Q: How does a small helical binder cover a greasy patch of beta strands while also suiting the charged loops around it? That is the problem posed by this site on the bacterial flagellar assembly factor FliW.

The target sequence is: MKIPTRRFGTIEIAEDQVVYIPAGLIGFPDQKRYVLLEHKKGSPFVWFQAVDDEDLAFLLIDPLLCKPDYELLISPEDRKALELPDSCEGVQTLVIVNVTSAGPLEITANLLGPVVMNVKKRLAKQIVLYQSPYSTRFPIPVVKK

The starting 63-residue minibinder is: MSFFEEFLEYFERVLRRFKEAGATREEYKEAFLFFVDLFRVIDEKADSRDFQRFLDAYERFIQ

Predicted structure:
Amino acid sequence: MKIPTRRFGTIEIAEDQVVYIPAGLIGFPDQKRYVLLEHKKGSPFVWFQAVDDEDLAFLLIDPLLCKPDYELLISPEDRKALELPDSCEGVQTLVIVNVTSAGPLEITANLLGPVVMNVKKRLAKQIVLYQSPYSTRFPIPVVKK
Amino acid sequence: MSFFEEFLEYFERVLRRFKEAGATREEYKEAFLFFVDLFRVIDEKADSRDFQRFLDAYERFIQ
């Protein structure tokens, strides 16, 4: 299928690359179809491009690259929503990178609200880790020690 | 001020935090590569002059 994008022009994607997010992302409940676009092999960054909105994309990073001790416990309700079996691996976790310029420029990762994906089902959900100490605005990069 | 100049100022703030934390030379290199890659991902129009300015800032800081 061919989709228009502001950053990449018209791209061709396979239907099995489409990630479905039934509830959408926070602030974007009506955008439910996304594709992960790797710009360059080996880059820690991936784009999460909305299939139905050429101007909407989110920059994602593996949270372990920001915070090596990052831990995610998926609730039974979220496991059910993601159609995850009890013992199945095949979960991918990415976090949104924010670039804000209200005041001094800050580059942060939202470690509180990871995007969690069932890789085989191509289902995703943004999960809010209400009980965790994680920040929505974790500064990056940091010293890994 | 331009976005690139703000981005450079953020990069320099990060390098100061790395120095205060006792970062190794490898950790400085990783931070530099992280910022080069991030800037290229965010700014679709970045060119070799922007890369040279990152390199110049990095080299001044690791002296």

A: It has to fit nonpolar side chains against the patch without burying polar groups that lack partners. All structures and outcomes here are computed predictions, and none is confirmed by experiment.

Q: The first step combines E6Q in helix 1 with R40S and V41A in helix 2. What happens?

A: Computed binding goes up, making this the current lead. Binder R40 sits near the like-charged target K40, whereas S40 hydrogen-bonds to target H39. A41 trades valine's contacts with target F45, W47 and L59 for H39, Q6 still touches target L105, and binder I42 reaches target V99. Relief of repulsion plausibly helps, but no mutation is isolated.

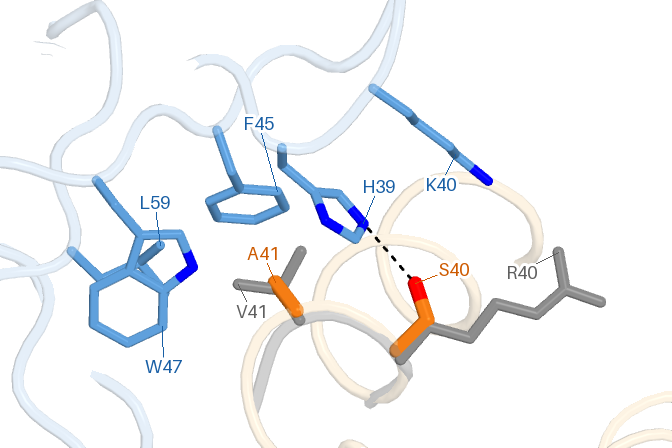
V41A and R40S near target H39, K40, F45, W47 and L59, with old side chains gray, new ones orange and target residues blue. Only one of the repeated predictions is pictured each time, with dashes for its possible hydrogen bonds; the description keeps to bonds found in a majority of the models.

Q: What about F35Y in helix 2?

A: It is predicted to weaken binding. Binder F35 rests against target P141, and the tyrosine variant cannot be placed reliably. The added hydroxyl may be unwelcome in a nonpolar spot.

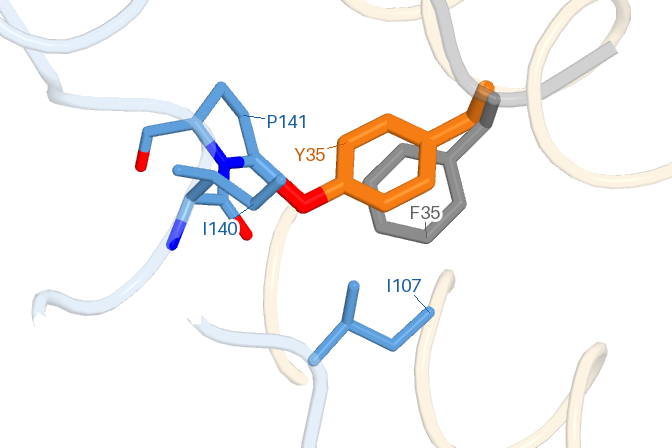
F35Y beside target I107, I140 and P141.

Q: And R13K, E27K and E44D together?

A: The calculation disfavors them. In the current lead, R13 bonds to the backbone of target L105 and pairs with E106, E44 pairs with target R7, and E27 grazes target V143 and K144. The variant's position is uncertain, so disturbed charge pairing is only a possible cause.

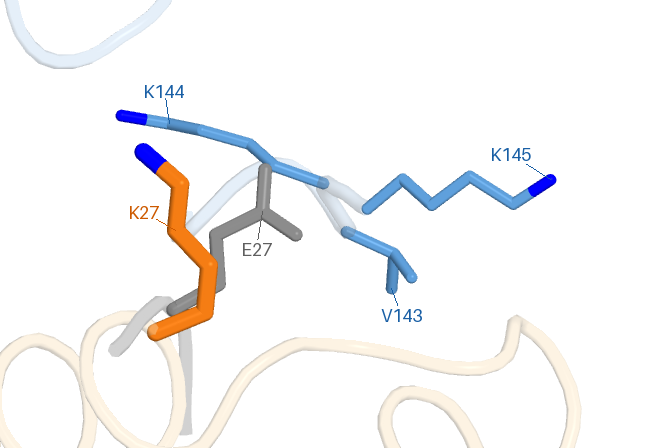
E27K beside target V143, K144 and K145.

Q: How do F18E, D37W and A41H fare?

A: Computed binding drops sharply, and no dependable pose emerges. Binder F18 normally covers target P141, V142 and V143, a nonpolar stretch ill suited to glutamate. Binder D37 forms a salt bridge with target K40, which tryptophan cannot do, and A41 lies against target H39. Any of these mutations could contribute.

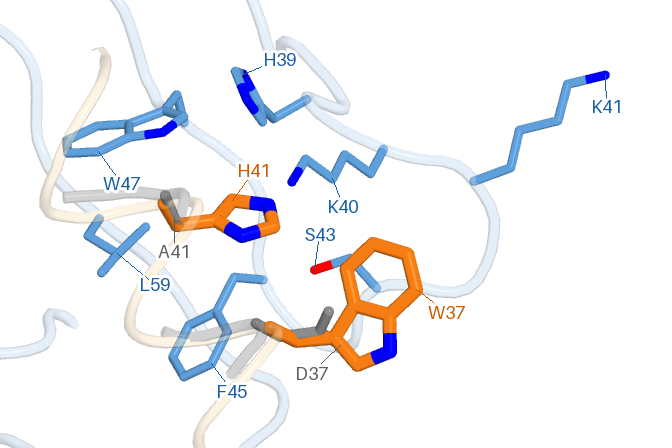
D37W and A41H among target H39, K40, S43, F45 and W47.

Q: What does F35M do?

A: It is predicted to strengthen binding and joins the current lead. Methionine touches target P141, just as phenylalanine does, so the contacts alone do not explain the gain. A flexible, nonpolar chain may fit the proline better than either aromatic ring.

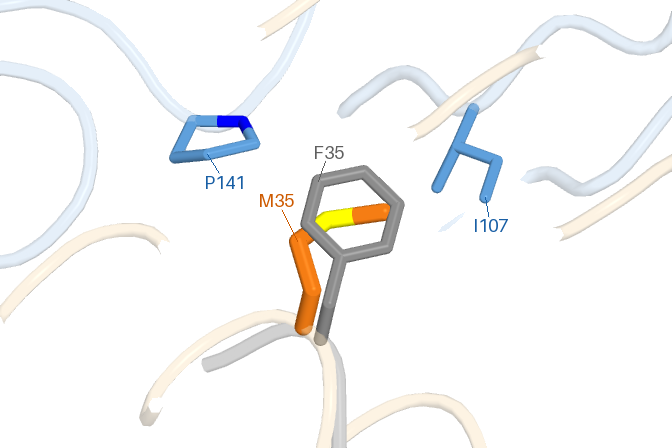
F35M beside target I107 and P141.

Q: And Y10V, in helix 1?

A: This is predicted to destabilize the complex. Binder Y10 spans target L105, E106 and I107 and hydrogen-bonds to the backbones of I107 and I140. Valine keeps only the L105 and I107 packing, and binder R13 loses its salt bridge to target E106. Tyrosine's reach and hydroxyl probably both matter.

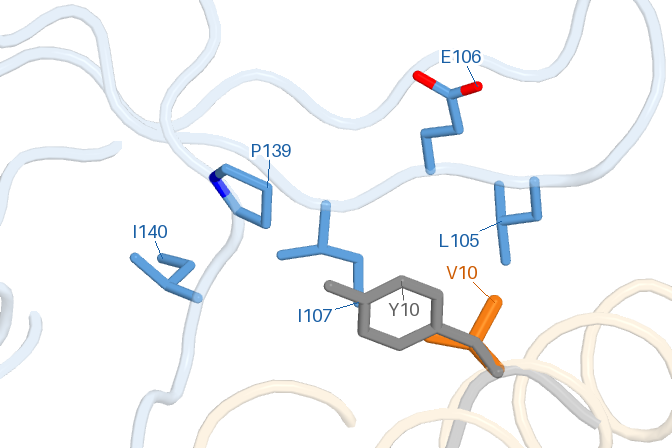
Y10V near target L105, E106, I107 and I140.

Q: What comes of F18I, L38F and I42M?

A: Computed binding goes down. Binder I18 holds target V143 but loses P141 and V142. Meanwhile F38 adds target L59 and V99, M42 adds target W47, and binder R17, D37 and A41 also gain packing. Extra contact need not mean a better fit: losing the ring at 18 or crowding at 38 may outweigh it.

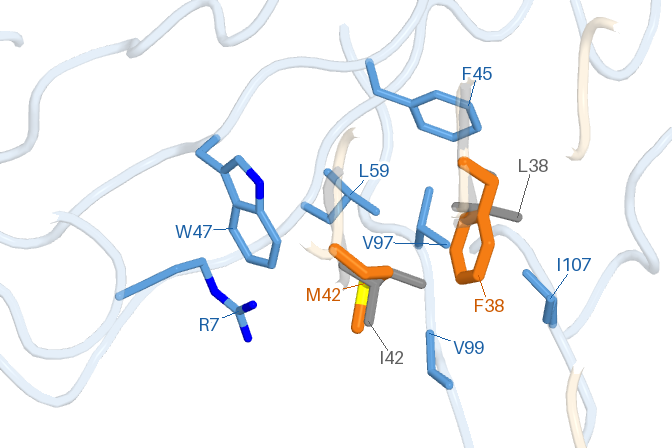
L38F and I42M among target R7, F45, W47, L59, V99 and I107.

Q: What about E44Q, in a binder loop?

A: Predicted binding is about the same, so the current lead stays. The salt bridge to target R7 gives way to contact with target F8. That ion pair may be worth little, or the new packing may compensate.

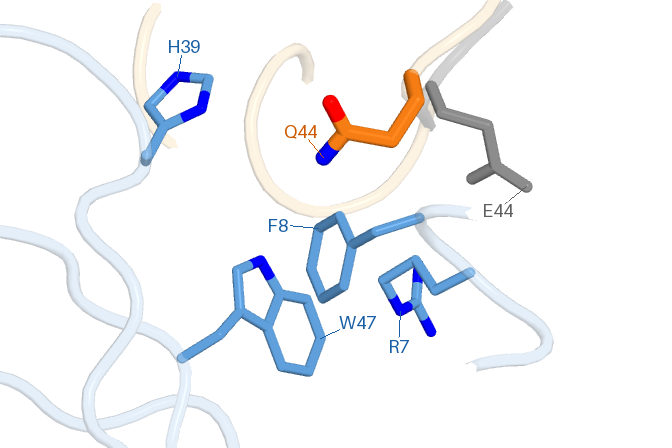
E44Q near target R7, F8, H39 and W47.

Q: The next step is R13E, A31I and S40T. How does it compare?

A: It is disfavored by the calculation. Binder E13 loses arginine's links to target L105 and E106. I31 settles against target P141 and T40 keeps the bond to target H39, but binder F18 leaves target P141 and F34 leaves target I140. Charge reversal and crowding around the proline are both plausible causes.

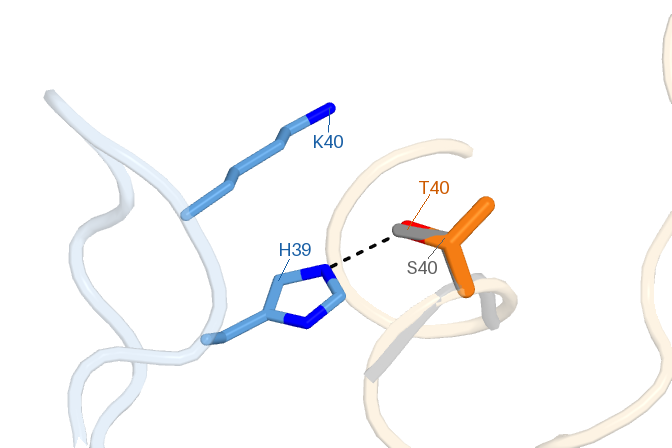
S40T beside target H39 and K40.

Q: And E27K alone, in helix 2?

A: Weaker binding is predicted. Glutamate only brushes target V143 and K144, while lysine lies against target K144 and K145. Binder A23 gains target K145, but F18 loses target P141. Placing a positive charge beside lysines is probably costly, and may also contribute to the earlier result with E27K.

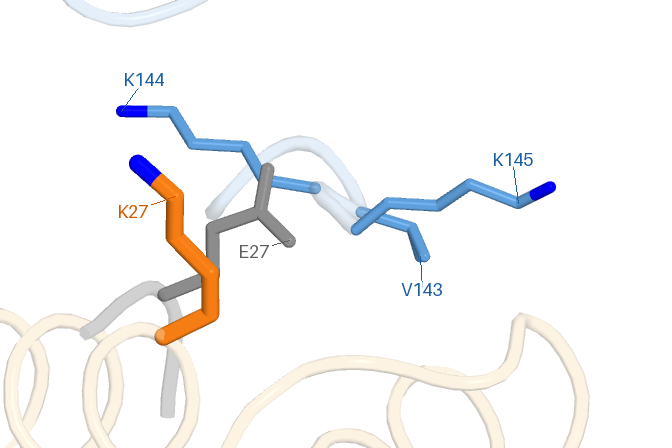
E27K with target V143, K144 and K145.

Q: What happens with A23V, S40K and E44K?

A: Computed binding holds level, and they are not kept. Binder V23 makes fuller contact with target V143, binder K40 loses serine's bond to target H39, and binder K44 touches target R7 without a salt bridge. The effects may be small or may cancel.

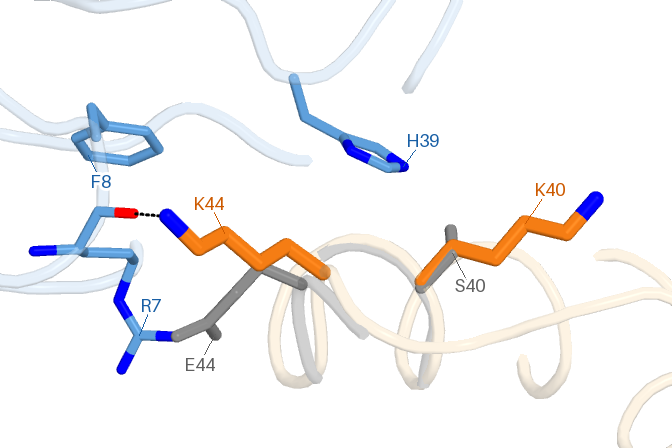
E44K and S40K near target R7, F8 and H39.

Q: How about E27D?

A: The calculation shows no real preference, so E27 remains. Aspartate skims target V143 and K144 as glutamate does. Taken with E27K, this suggests that charge matters more than length here.

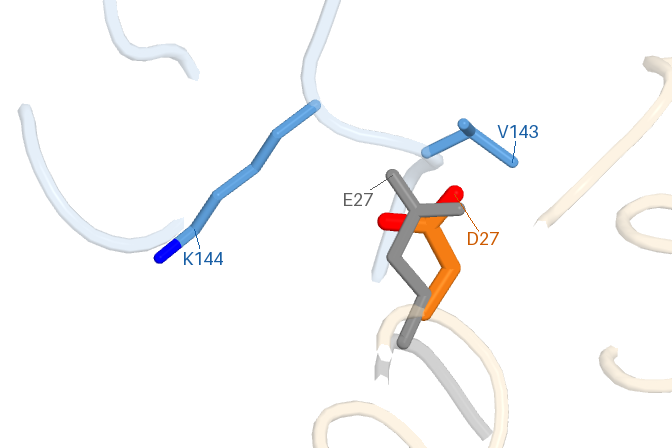
E27D beside target V143 and K144.

Q: What do F32Y, E44P and K45N do?

A: They are predicted to stabilize the complex and are carried forward. Binder positions 32 and 45 have no consistent target contact before or after, and proline at 44 gives up the salt bridge to target R7. The contacts offer no explanation, though proline might usefully stiffen the loop.

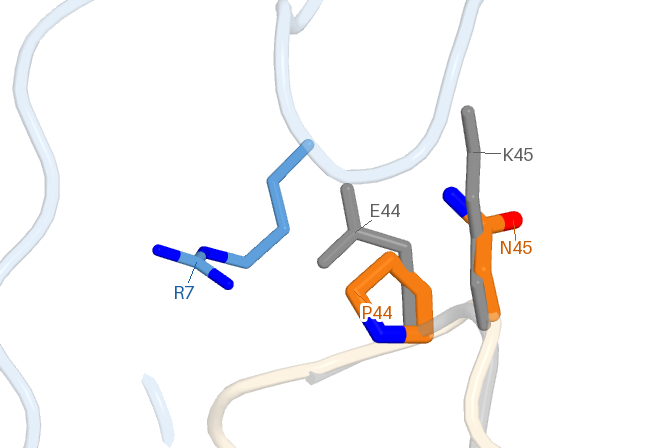
E44P and K45N near target R7.

Q: And Y28L, in helix 2?

A: The calculation favors it, and it enters the current lead. Neither side chain steadily touches the target. Binder I42 gains contact with target V99 as F3 loses it, while Y10 loses its packing with target E106 and its backbone bond to target I107. The benefit is presumably indirect, perhaps through how the helices settle together.

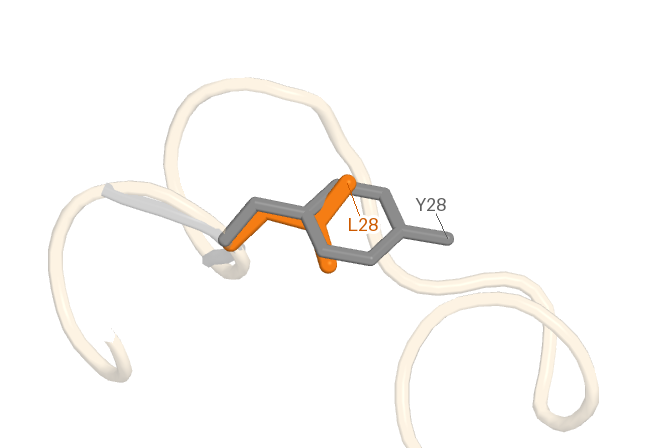
Y28L, with no target residue close enough to be drawn.

Q: What is the result of Y10M, R13Q and F34W?

A: They are predicted to weaken binding greatly, leaving no trustworthy pose. In the current lead, Y10 and R13 bond to the backbones of target I140 and L105 respectively, and F34 nestles among target F45, I61, I140 and P141. Methionine lacks the hydroxyl and tryptophan may be too large, but their shares cannot be separated.

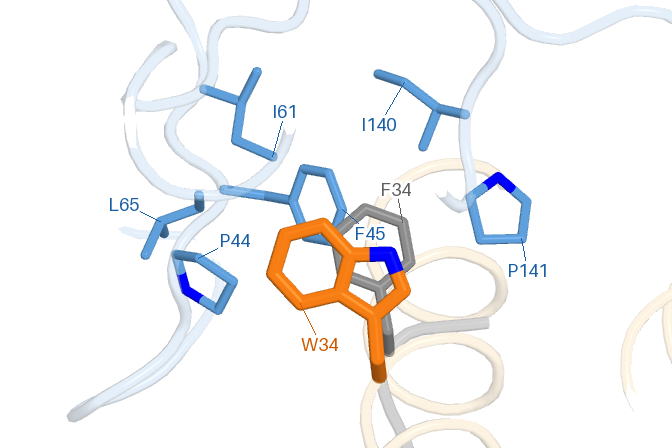
F34W among target F45, I61, I140 and P141.

Q: What about I42L?

A: Computed binding is essentially unchanged, and isoleucine stays. Leucine preserves the backbone bond to target R7 and the contact with target V99, adding target W47 and L59. Either branched side chain seems adequate.

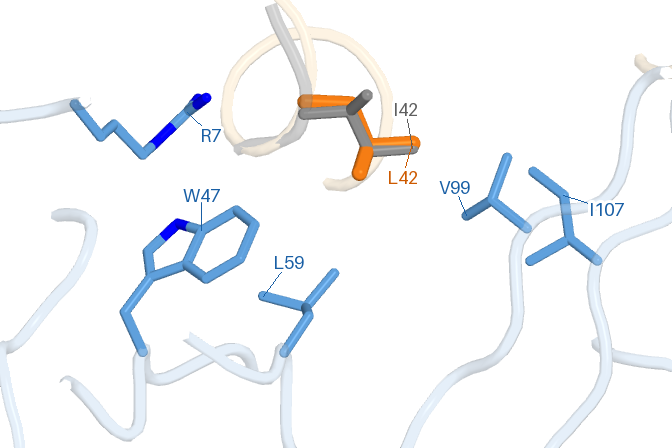
I42L near target R7, W47, L59 and V99.

Q: And A41V, which restores the starting residue?

A: It makes no clear difference to predicted binding, so alanine is retained. Valine regains target F45, W47 and L59, but alanine's backbone bonds to target H39 and W47 disappear, as does a bond from binder D37 to H39. Packing and hydrogen bonding may trade evenly, which hints that V41A does not drive the first step's gain.

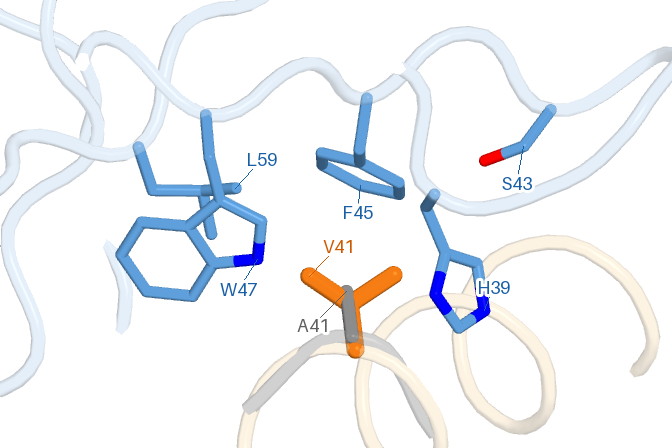
A41V among target H39, F45, W47 and L59.

Q: How do Y10W, L38R and D43N fare?

A: They are strongly disfavored by the calculation, and the binder's placement becomes uncertain. Binder L38 ordinarily sits against target F45 and I107, where arginine would probably bury a charge. Tryptophan may not reproduce Y10's bond to target I140, while binder D43 only grazes target R7. No single mutation can be blamed.

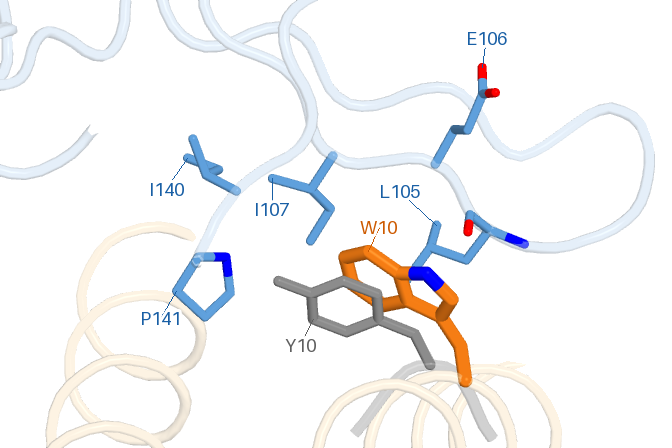
Y10W, laid onto the earlier design's pose, near target L105, E106, I107, I140 and P141.

Q: Which design is best overall?

A: The one carrying E6Q, Y28L, F32Y, F35M, R40S, V41A, E44P and K45N, whose predicted binding is far stronger than that of the starting design.

Its sequence is: MSFFEQFLEYFERVLRRFKEAGATREELKEAYLFMVDLFSAIDPNADSRDFQRFLDAYERFIQ

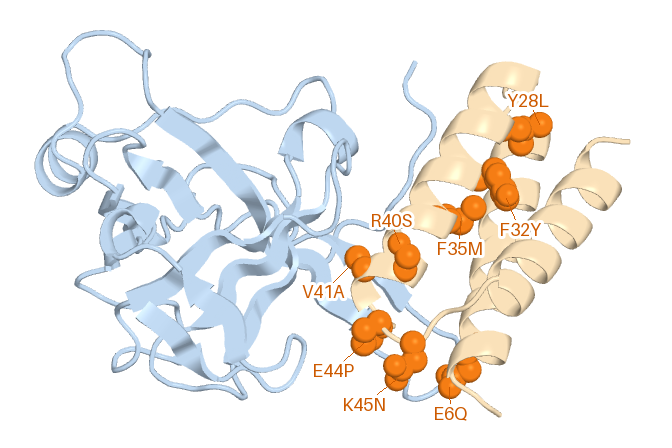
The final complex, with the target pale blue, the binder pale orange and side chains that differ from the start as orange spheres.

Q: So what does this target want from a binder?

A: The predictions favor a nonpolar core edged with hydrogen bonds. On helix 1, F3, F7 and Y10 cover the target's L105 and I107 region, with tyrosine also bonding to target backbone, while V14 and F18 cover the target stretch from P141 to V143. On helix 2, F34 and L38 meet the strands around target F45, and methionine at 35 is preferred over phenylalanine or tyrosine against target P141. At the rim, binder R13 bonds to target L105, D37 pairs with target K40, and S40 bonds to target H39.

Single mutations support Y10, M35 and an acidic residue over lysine at 27. The case for R13, F18, F34, D37 and L38 rests on contacts and combined mutations. Binder positions 41 and 42 tolerate similar aliphatic residues, and 44 does not need its salt bridge. The predictions argue against charges in the nonpolar core, lysine facing target K144 and K145, and bulk added merely for more contact. They also show that positions outside the interface, such as 28, can matter.